Interviewer: The target is an acetyltransferase (GNAT) domain-containing protein from Salipaludibacillus.

Target sequence: MNTYDKPLFSINEMTLEAAESISKWTYDYPYELYSMDGSEEIISALLKEGYYLVSFTEVPYFGYFCLGEEARVPGGYEAGIYLPNETHVIDLGLGIHPEWTGKGYGPAFMASILKWIRSNREVSDVRLVVAAFNERAIRLYKKAGFVRHDLFYTRVGAADIPFISMVRPGSKM

Starting minibinder sequence: AIQAILFVKQLLREGDDESRESLRAFLASLSEERRRRIARALADDPEFRELWESLFGDDFDEFFR

Co-folded model of the target and the binder:
């Protein structure tokens, strides 16, 4: 994929059909922790407020993102990542369809989401959390202007997995 | 929400005293609205409703309210 010919992504509210498809996404080693279980509660969570479908021509369920509490992970609460009165920061969670990861779509995907947030939310900073082993995602986030902040642990299955928080500072007024 | 739901399901399946305490601490750290959404998600799945009732007795509905 030539990054200079960026795909045109559409961003829309999550639909039932998309949520059913996304809930079944599973990832191969080493990204298994990002897999979902296809359950009704996961489908329902995807349909609740704060989740958005990202579509690319001929790939209607290309990816998703979520904002706010939906983007948070359990270990971040314990680690003090999430302060109760933060009005200038929004938490971002995201995922790309397993068959489309690692194929050069990441930069355009991130740019589309960040542009959408800038247009639809009154926030200055965007924060995300990412497993520390996920070097591919961390490189993408750094190129998108995110800066590493905290290292913390969150439980995934039987193991405590190291995560990092990253923040993209907003423009000055 | 997805990671929170998967985390709660994992702790319920483990079911030991340490997992129960971790679950209580996690839920206490959430907003009331977030606790309600997790409770609604779990109440629709008989496996997790039964696991919760088994571990916490008659507290299930009040814990998530």
């Amino acid at each position: 994929m030539n990054t200079y010919d960026k795909p045109l992504f559409s961003i829309n509210e999550m639909t039932l059909e998309a949520a059913e498809s996304i809930s079944k996404w599973t990832y191969d080693y080493p990204y298994e922790l990002y897999s979902m279980d296809g359950s009704e509660e996961i489908i329902s969570a995807l349909l609740k407020e704060g989740y958005y479908l990202v579509s690319f021509t001929e790939v209607p369920y290309f990816g998703y993102f979520c904002l706010g509490e939906e983007a948070r992970v359990p270990g971040g609460y314990e680690a003090g990542i999430y302060l109760p009165n933060e009005t200038h920061v929004i938490d971002l969670g995201l995922g790309i369809h397993p068959e489309w990861t690692g194929k050069g779509y990441g930069p355009a995907f991130m740019a589309s989401i960040l542009k959408w947030i800038r247009s639809n939310r009154e926030v200055s900073d965007v924060r995300l959390v990412v497993a520390a082993f996920n070097e591919r995602a961390i490189r993408l986030y750094k190129k998108a202007g995110f800066v590493r902040h905290d290292l913390f642990y969150t439980r995934v299955g039987a193991a405590d997995i190291p995560f990092i928080s990253m923040v993209r500072p907003g423009s000055k007024m | 929400a997805i990671q929170a739901i998967l985390f709660v399901k994992q702790l319920l399946r483990e079911g030991d005293d340490e997992s129960r305490e971790s679950l209580r601490a996690f839920l206490a750290s959430l907003s009331e609205e977030r606790r309600r959404r997790i409770a609604r998600a779990l109440a629709d799945d008989p496996e997790f409703r039964e696991l919760w009732e088994s571990l916490f007795g008659d507290d299930f509905d009040e814990f998530f309210r």

Designer: All structures and outcomes here are computed, so they describe predicted binding rather than measured affinity.

Interviewer: What does F7→Y do in the binder's first helix?

Designer: Predicted affinity increases. The starting design has no reliable docked position, whereas this variant docks with Y7 against target P74 and R155. Tyrosine keeps the aromatic ring and adds a hydroxyl, which may suit a partly polar surface. Y7 joins the parent sequence, the best so far, against which each new variant is compared.

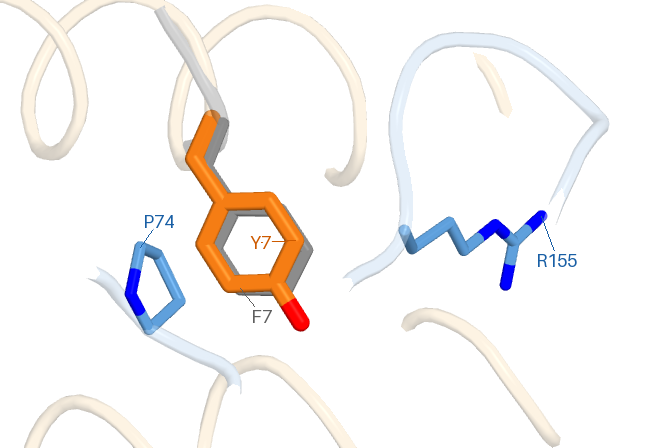
F7→Y beside target P74 and R155, with the old side chain gray, the new one orange and target residues blue. These views use one predicted model apiece and draw its polar contacts as dashes; the text follows the consensus of the predictions, so the two can differ.

Interviewer: And L30→M, in the loop after the second helix?

Designer: That is computed to be unfavorable. L30 rests against target Y77, and with methionine the complex becomes uncertain. Branched leucine may fit that ring better than a more flexible chain does. L30 stays.

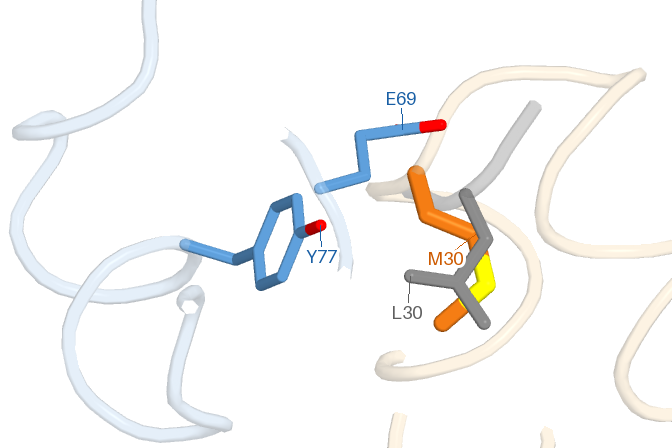
L30→M near target E69 and Y77.

Interviewer: What about A1→N/K9→L, at the N-terminus and in the first helix?

Designer: Predicted affinity decreases sharply, and the docking is no longer dependable. In the parent sequence, A1 touches target Y51 and E70 and makes a backbone hydrogen bond with E70. K9 forms salt bridges with target D37 and E41 and a hydrogen bond to S39. Leucine can make none of those polar bonds, though either edit could be responsible. Neither is kept.

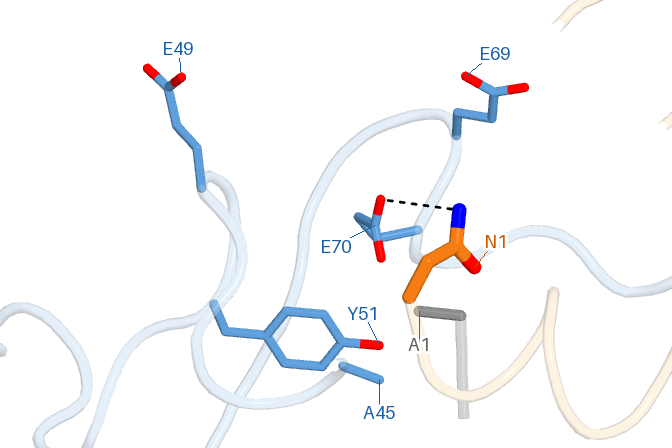
The A1→N edit near target Y51, E69 and E70.

Interviewer: How does S29→A fare in the second helix?

Designer: Predicted affinity is essentially unchanged. Both residues lie against target Y77, so the hydroxyl seems dispensable. New contacts from the first helix bring no net benefit, and S29 remains.

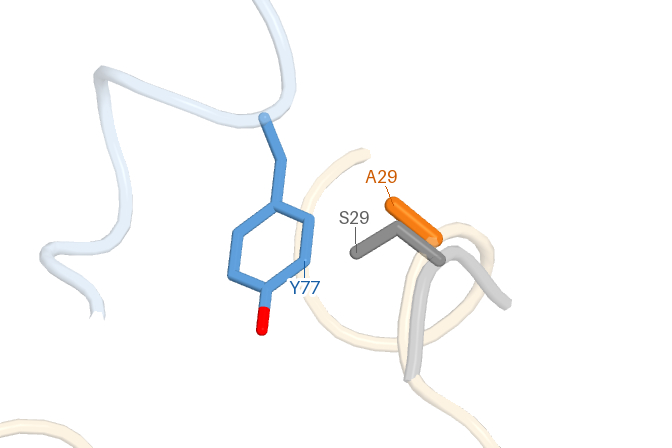
S29→A beside target Y77.

Interviewer: What happens with Q3→I/K9→N, both in the first helix?

Designer: The pair is computed to be strongly unfavorable and gives no trustworthy complex. Q3 only grazes target L33, while K9 engages the acidic D37 and E41. Asparagine is polar but short and uncharged, so losing the lysine is a plausible cause, although it again has not changed alone. Both edits are dropped.

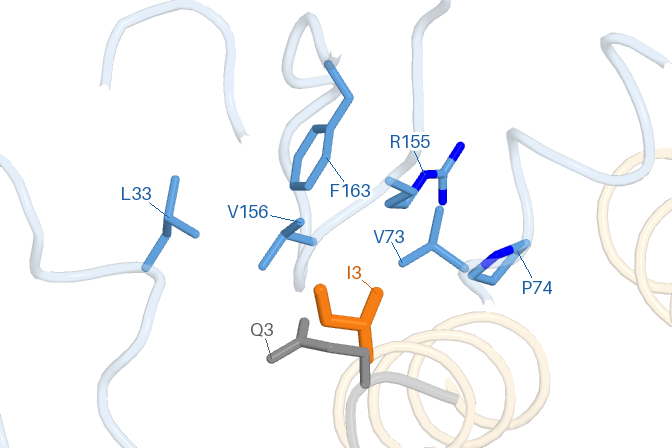
The Q3→I edit near target L33, V73 and P74.

Interviewer: And A1→L at the N-terminus?

Designer: It leaves predicted affinity about the same. Leucine touches target E49 in place of Y51 and E70, while its backbone still hydrogen-bonds to E70. The extra bulk seems tolerated without helping, so A1 stays.

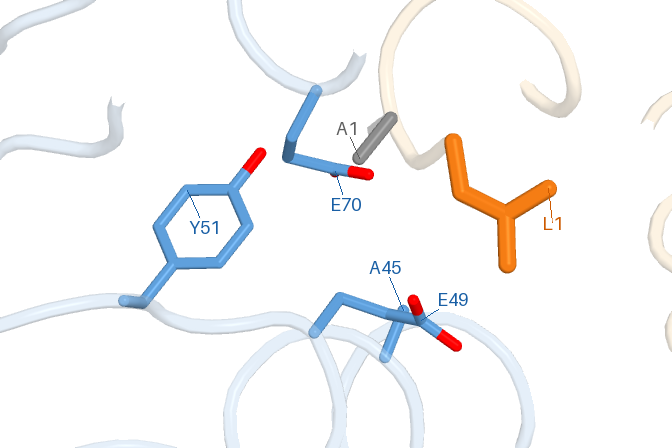
A1→L near target E49, Y51 and E70.

Interviewer: What about D45→N, in the loop after the third helix?

Designer: This edit is computed to be favorable. D45 has no consistent target contact, whereas N45 just brushes target E41, and binder L42 now settles against E41 too. Removing a negative charge near that glutamate probably eases repulsion. N45 is carried forward.

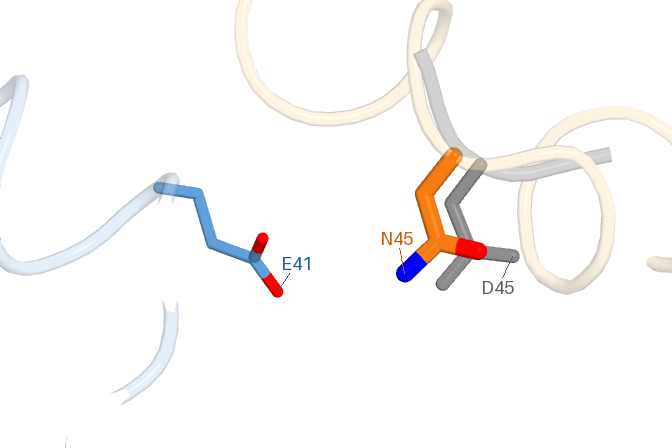
D45→N beside target E41.

Interviewer: How about E14→P/L30→I, in the first helix and the loop after the second?

Designer: Predicted affinity decreases, and the binder's placement becomes unclear. Proline removes E14's salt bridge to target R155 and can disrupt a helix. Isoleucine changes the shape presented to target Y77. Their effects cannot be separated, and neither is adopted.

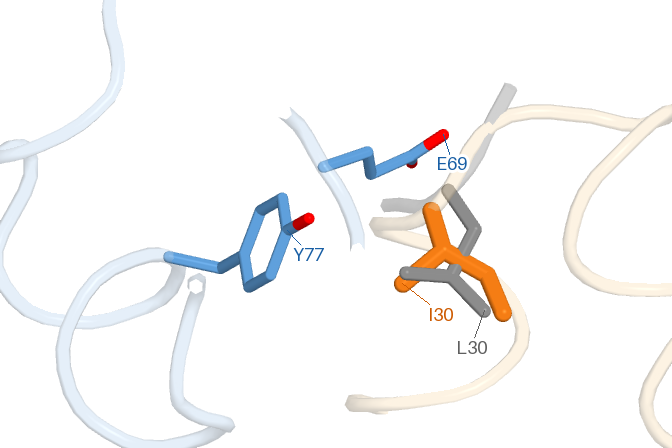
The L30→I edit near target E69 and Y77.

Interviewer: What does R34→F do in the third helix?

Designer: It increases predicted affinity. R34 lies against target E69 and forms a salt bridge with E70, whereas F34 packs against both. Binder R37 also shifts from target E49 toward A45 and K48. Glutamates have nonpolar carbons as well as a charge, and covering those with a ring may outweigh the lost salt bridge. F34 enters the parent sequence.

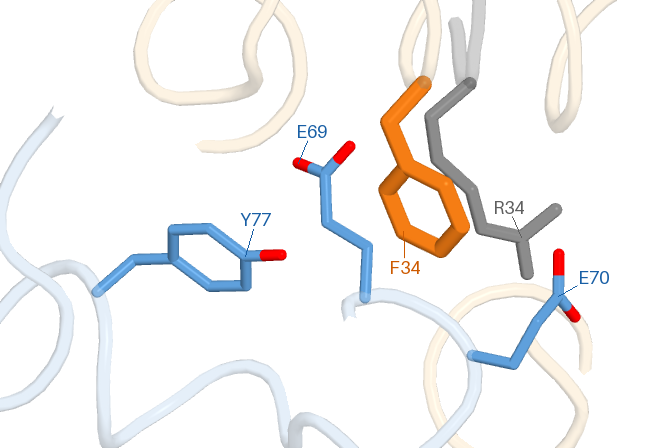
R34→F near target E69, E70 and Y77.

Interviewer: And A1→N on its own?

Designer: It is computed to be unfavorable. Asparagine hydrogen-bonds to the backbone of target E69 and R72, but alanine's bond to target Y51 disappears. Binder S31, F34 and R37 also lose contacts with target E69, E70 and A45, respectively. The new bonds may draw the terminus into a poorer position, so A1 is retained.

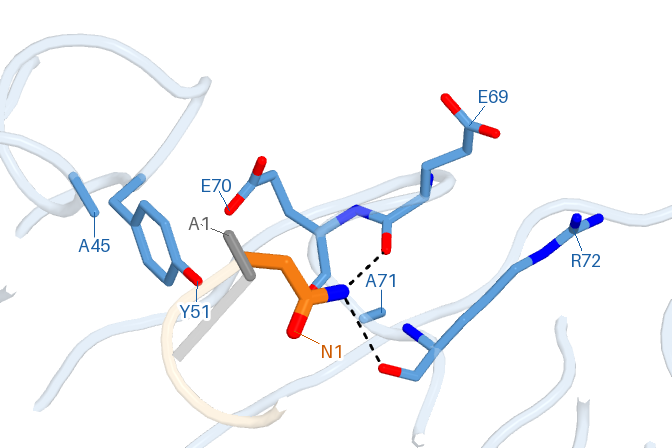
A1→N near target Y51, E69, E70 and R72.

Interviewer: What about Q3→E in the first helix?

Designer: The prediction is neutral. Glutamine and glutamate are similar in shape and both touch target V73, so the charge appears to matter little here. Q3 stays.

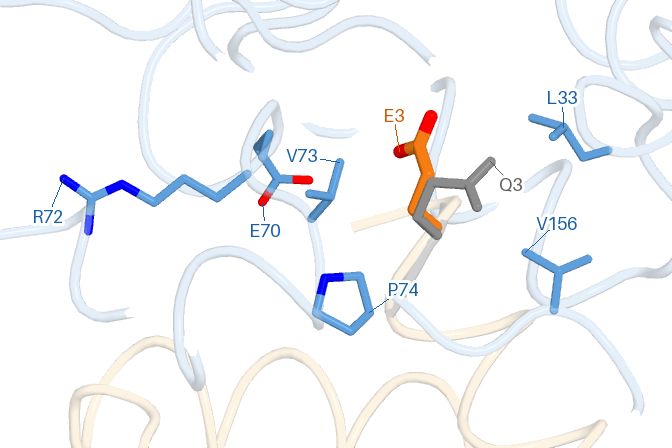
Q3→E near target V73 and P74.

Interviewer: How does L11→A/L30→M fare, pairing a first-helix edit with a loop edit?

Designer: Predicted affinity decreases. Alanine loses L11's faint contact with target R155, while M30 still meets target Y77. The result fits the earlier one for methionine alone, but the retained contact does not explain it, and L11→A may contribute. Both leucines remain.

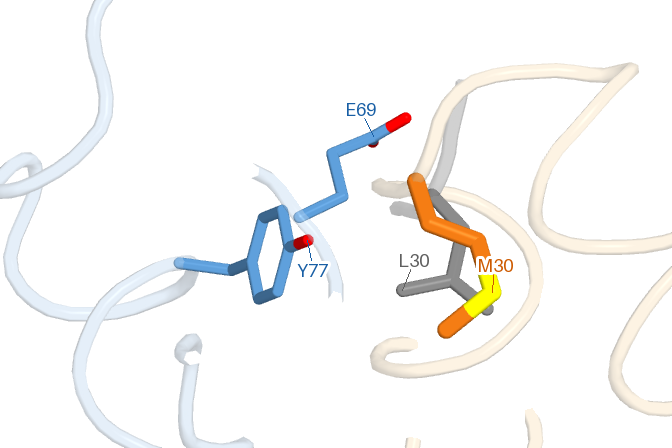
The L30→M edit near target E69 and Y77.

Interviewer: And A1→M?

Designer: Predicted affinity hardly moves. Methionine keeps the backbone bonds to target Y51 and E70 and adds packing against E49 and E70. Binder I5, Y7 and Q10 lose contacts, however, which may offset that gain. The parent sequence keeps alanine.

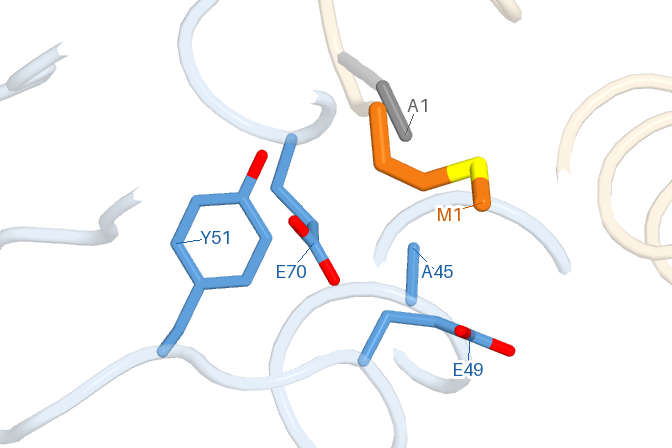
A1→M near target E49, Y51 and E70.

Interviewer: What about A1→R?

Designer: That is computed to be very unfavorable. No convincing complex remains in place of the one where A1 bonds to target Y51 and E70. Size alone seems an unlikely cause, since leucine and methionine are tolerated. A positive charge near target K48 could be the difficulty. Arginine is discarded.

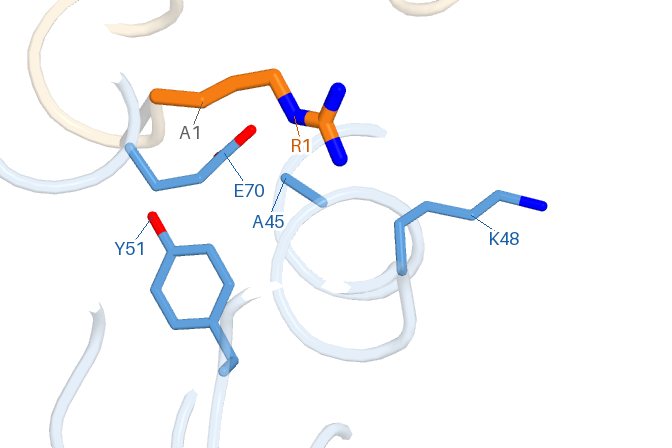
A1→R near target K48, Y51 and E70.

Interviewer: What does L42→N do in the third helix?

Designer: Predicted affinity decreases. Leucine lies along target E41, but asparagine makes no lasting contact, and binder I2 loses its packing on target Y51. Nonpolar bulk seems useful here even beside an acidic residue, so L42 stays.

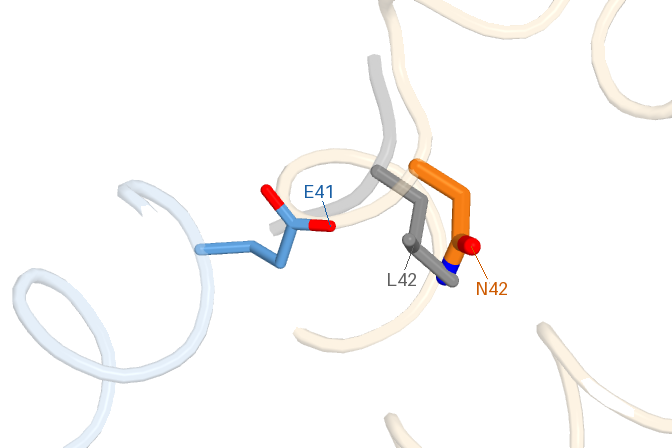
L42→N beside target E41.

Interviewer: And I2→E/R37→W, in the first and third helices?

Designer: Together they are computed to be favorable. E2 gives up isoleucine's contacts with target I42 and L46, keeps M36 and Y51, and adds hydrogen bonds to Y51 and Y64, whose hydroxyls suit a carboxylate. W37 spreads over target S44, A45 and K48. It forfeits arginine's salt bridge to E70 and hydrogen bond to A45, but removes a positive charge close to K48. Either edit may supply the gain, and both are carried forward.

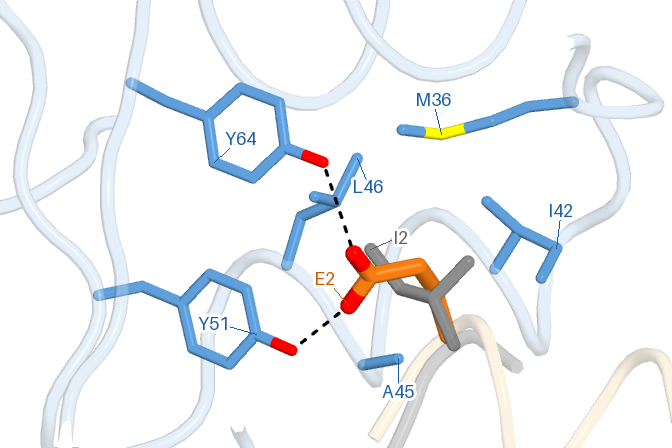
The I2→E edit near target M36, I42, Y51 and Y64.

Interviewer: What happens with W37→M?

Designer: Predicted affinity decreases steeply. Methionine touches only target K48, losing S44 and A45. Binder A1 and F34 also lose K48, and N45 loses a hydrogen bond to target E41. Methionine is uncharged too, so tryptophan's broad ring probably contributes beyond removing a charge. W37 is kept.

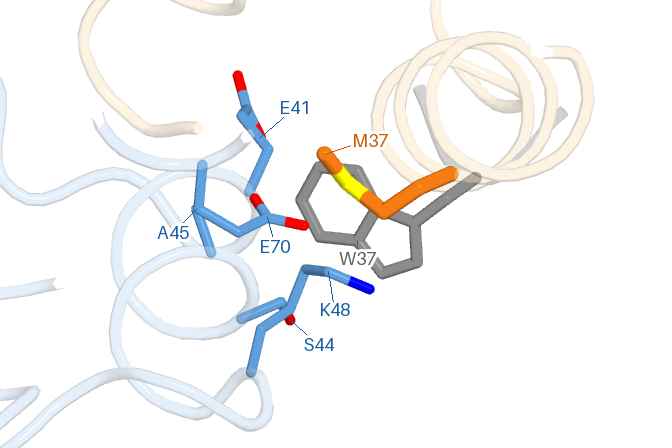
W37→M near target S44, A45 and K48.

Interviewer: And Q10→M in the first helix?

Designer: There is no appreciable change in predicted affinity. Glutamine touches target G157, and methionine extends that to R155 and V156. The contacts do not explain why the wider coverage brings no gain. Q10 stays.

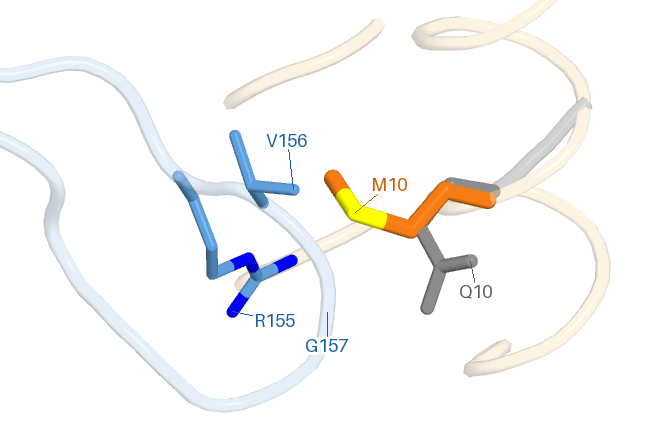
Q10→M near target R155, V156 and G157.

Interviewer: Which design is best overall?

Designer: The one carrying I2→E/F7→Y/R34→F/R37→W/D45→N. Its predicted affinity is far higher than at the start, and its interface is modelled with confidence.

Final sequence: AEQAILYVKQLLREGDDESRESLRAFLASLSEEFRRWIARALADNPEFRELWESLFGDDFDEFFR

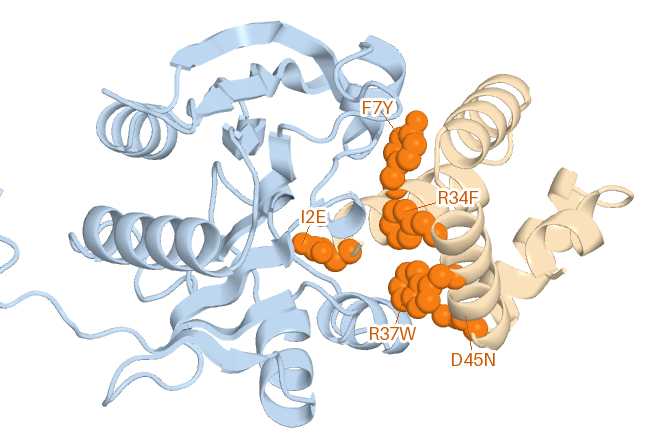
The final complex, with the target pale blue, the binder pale orange and side chains that differ from the start as orange spheres.

Interviewer: So what does this target want from a binder?

Designer: The predictions favor aromatic side chains at three binder positions: Y7 against target P74, F34 against K48, E69 and E70, and W37 across S44, A45 and K48. They favor leucine at binder 30, against target Y77, and at 42, against target E41, with neutral N45 rather than aspartate nearby. Binder F26 also covers target P74 and Y77, and I5 and L6 meet target I42, though none of these three is varied.

The modelled polar anchors are binder E2 with target Y51 and Y64, K9 with D37, S39 and E41, and E14 with R155. Each is only edited as part of a pair, so its individual worth is less certain. Alanine suffices at binder position 1, where the backbone bonds to target Y51 and E70, and positions 3, 10 and 29 tolerate the single edits tried.

The predictions argue against arginine or asparagine at binder position 1, methionine at 30 or 37, asparagine at 42 and, more tentatively, giving up the lysine at 9.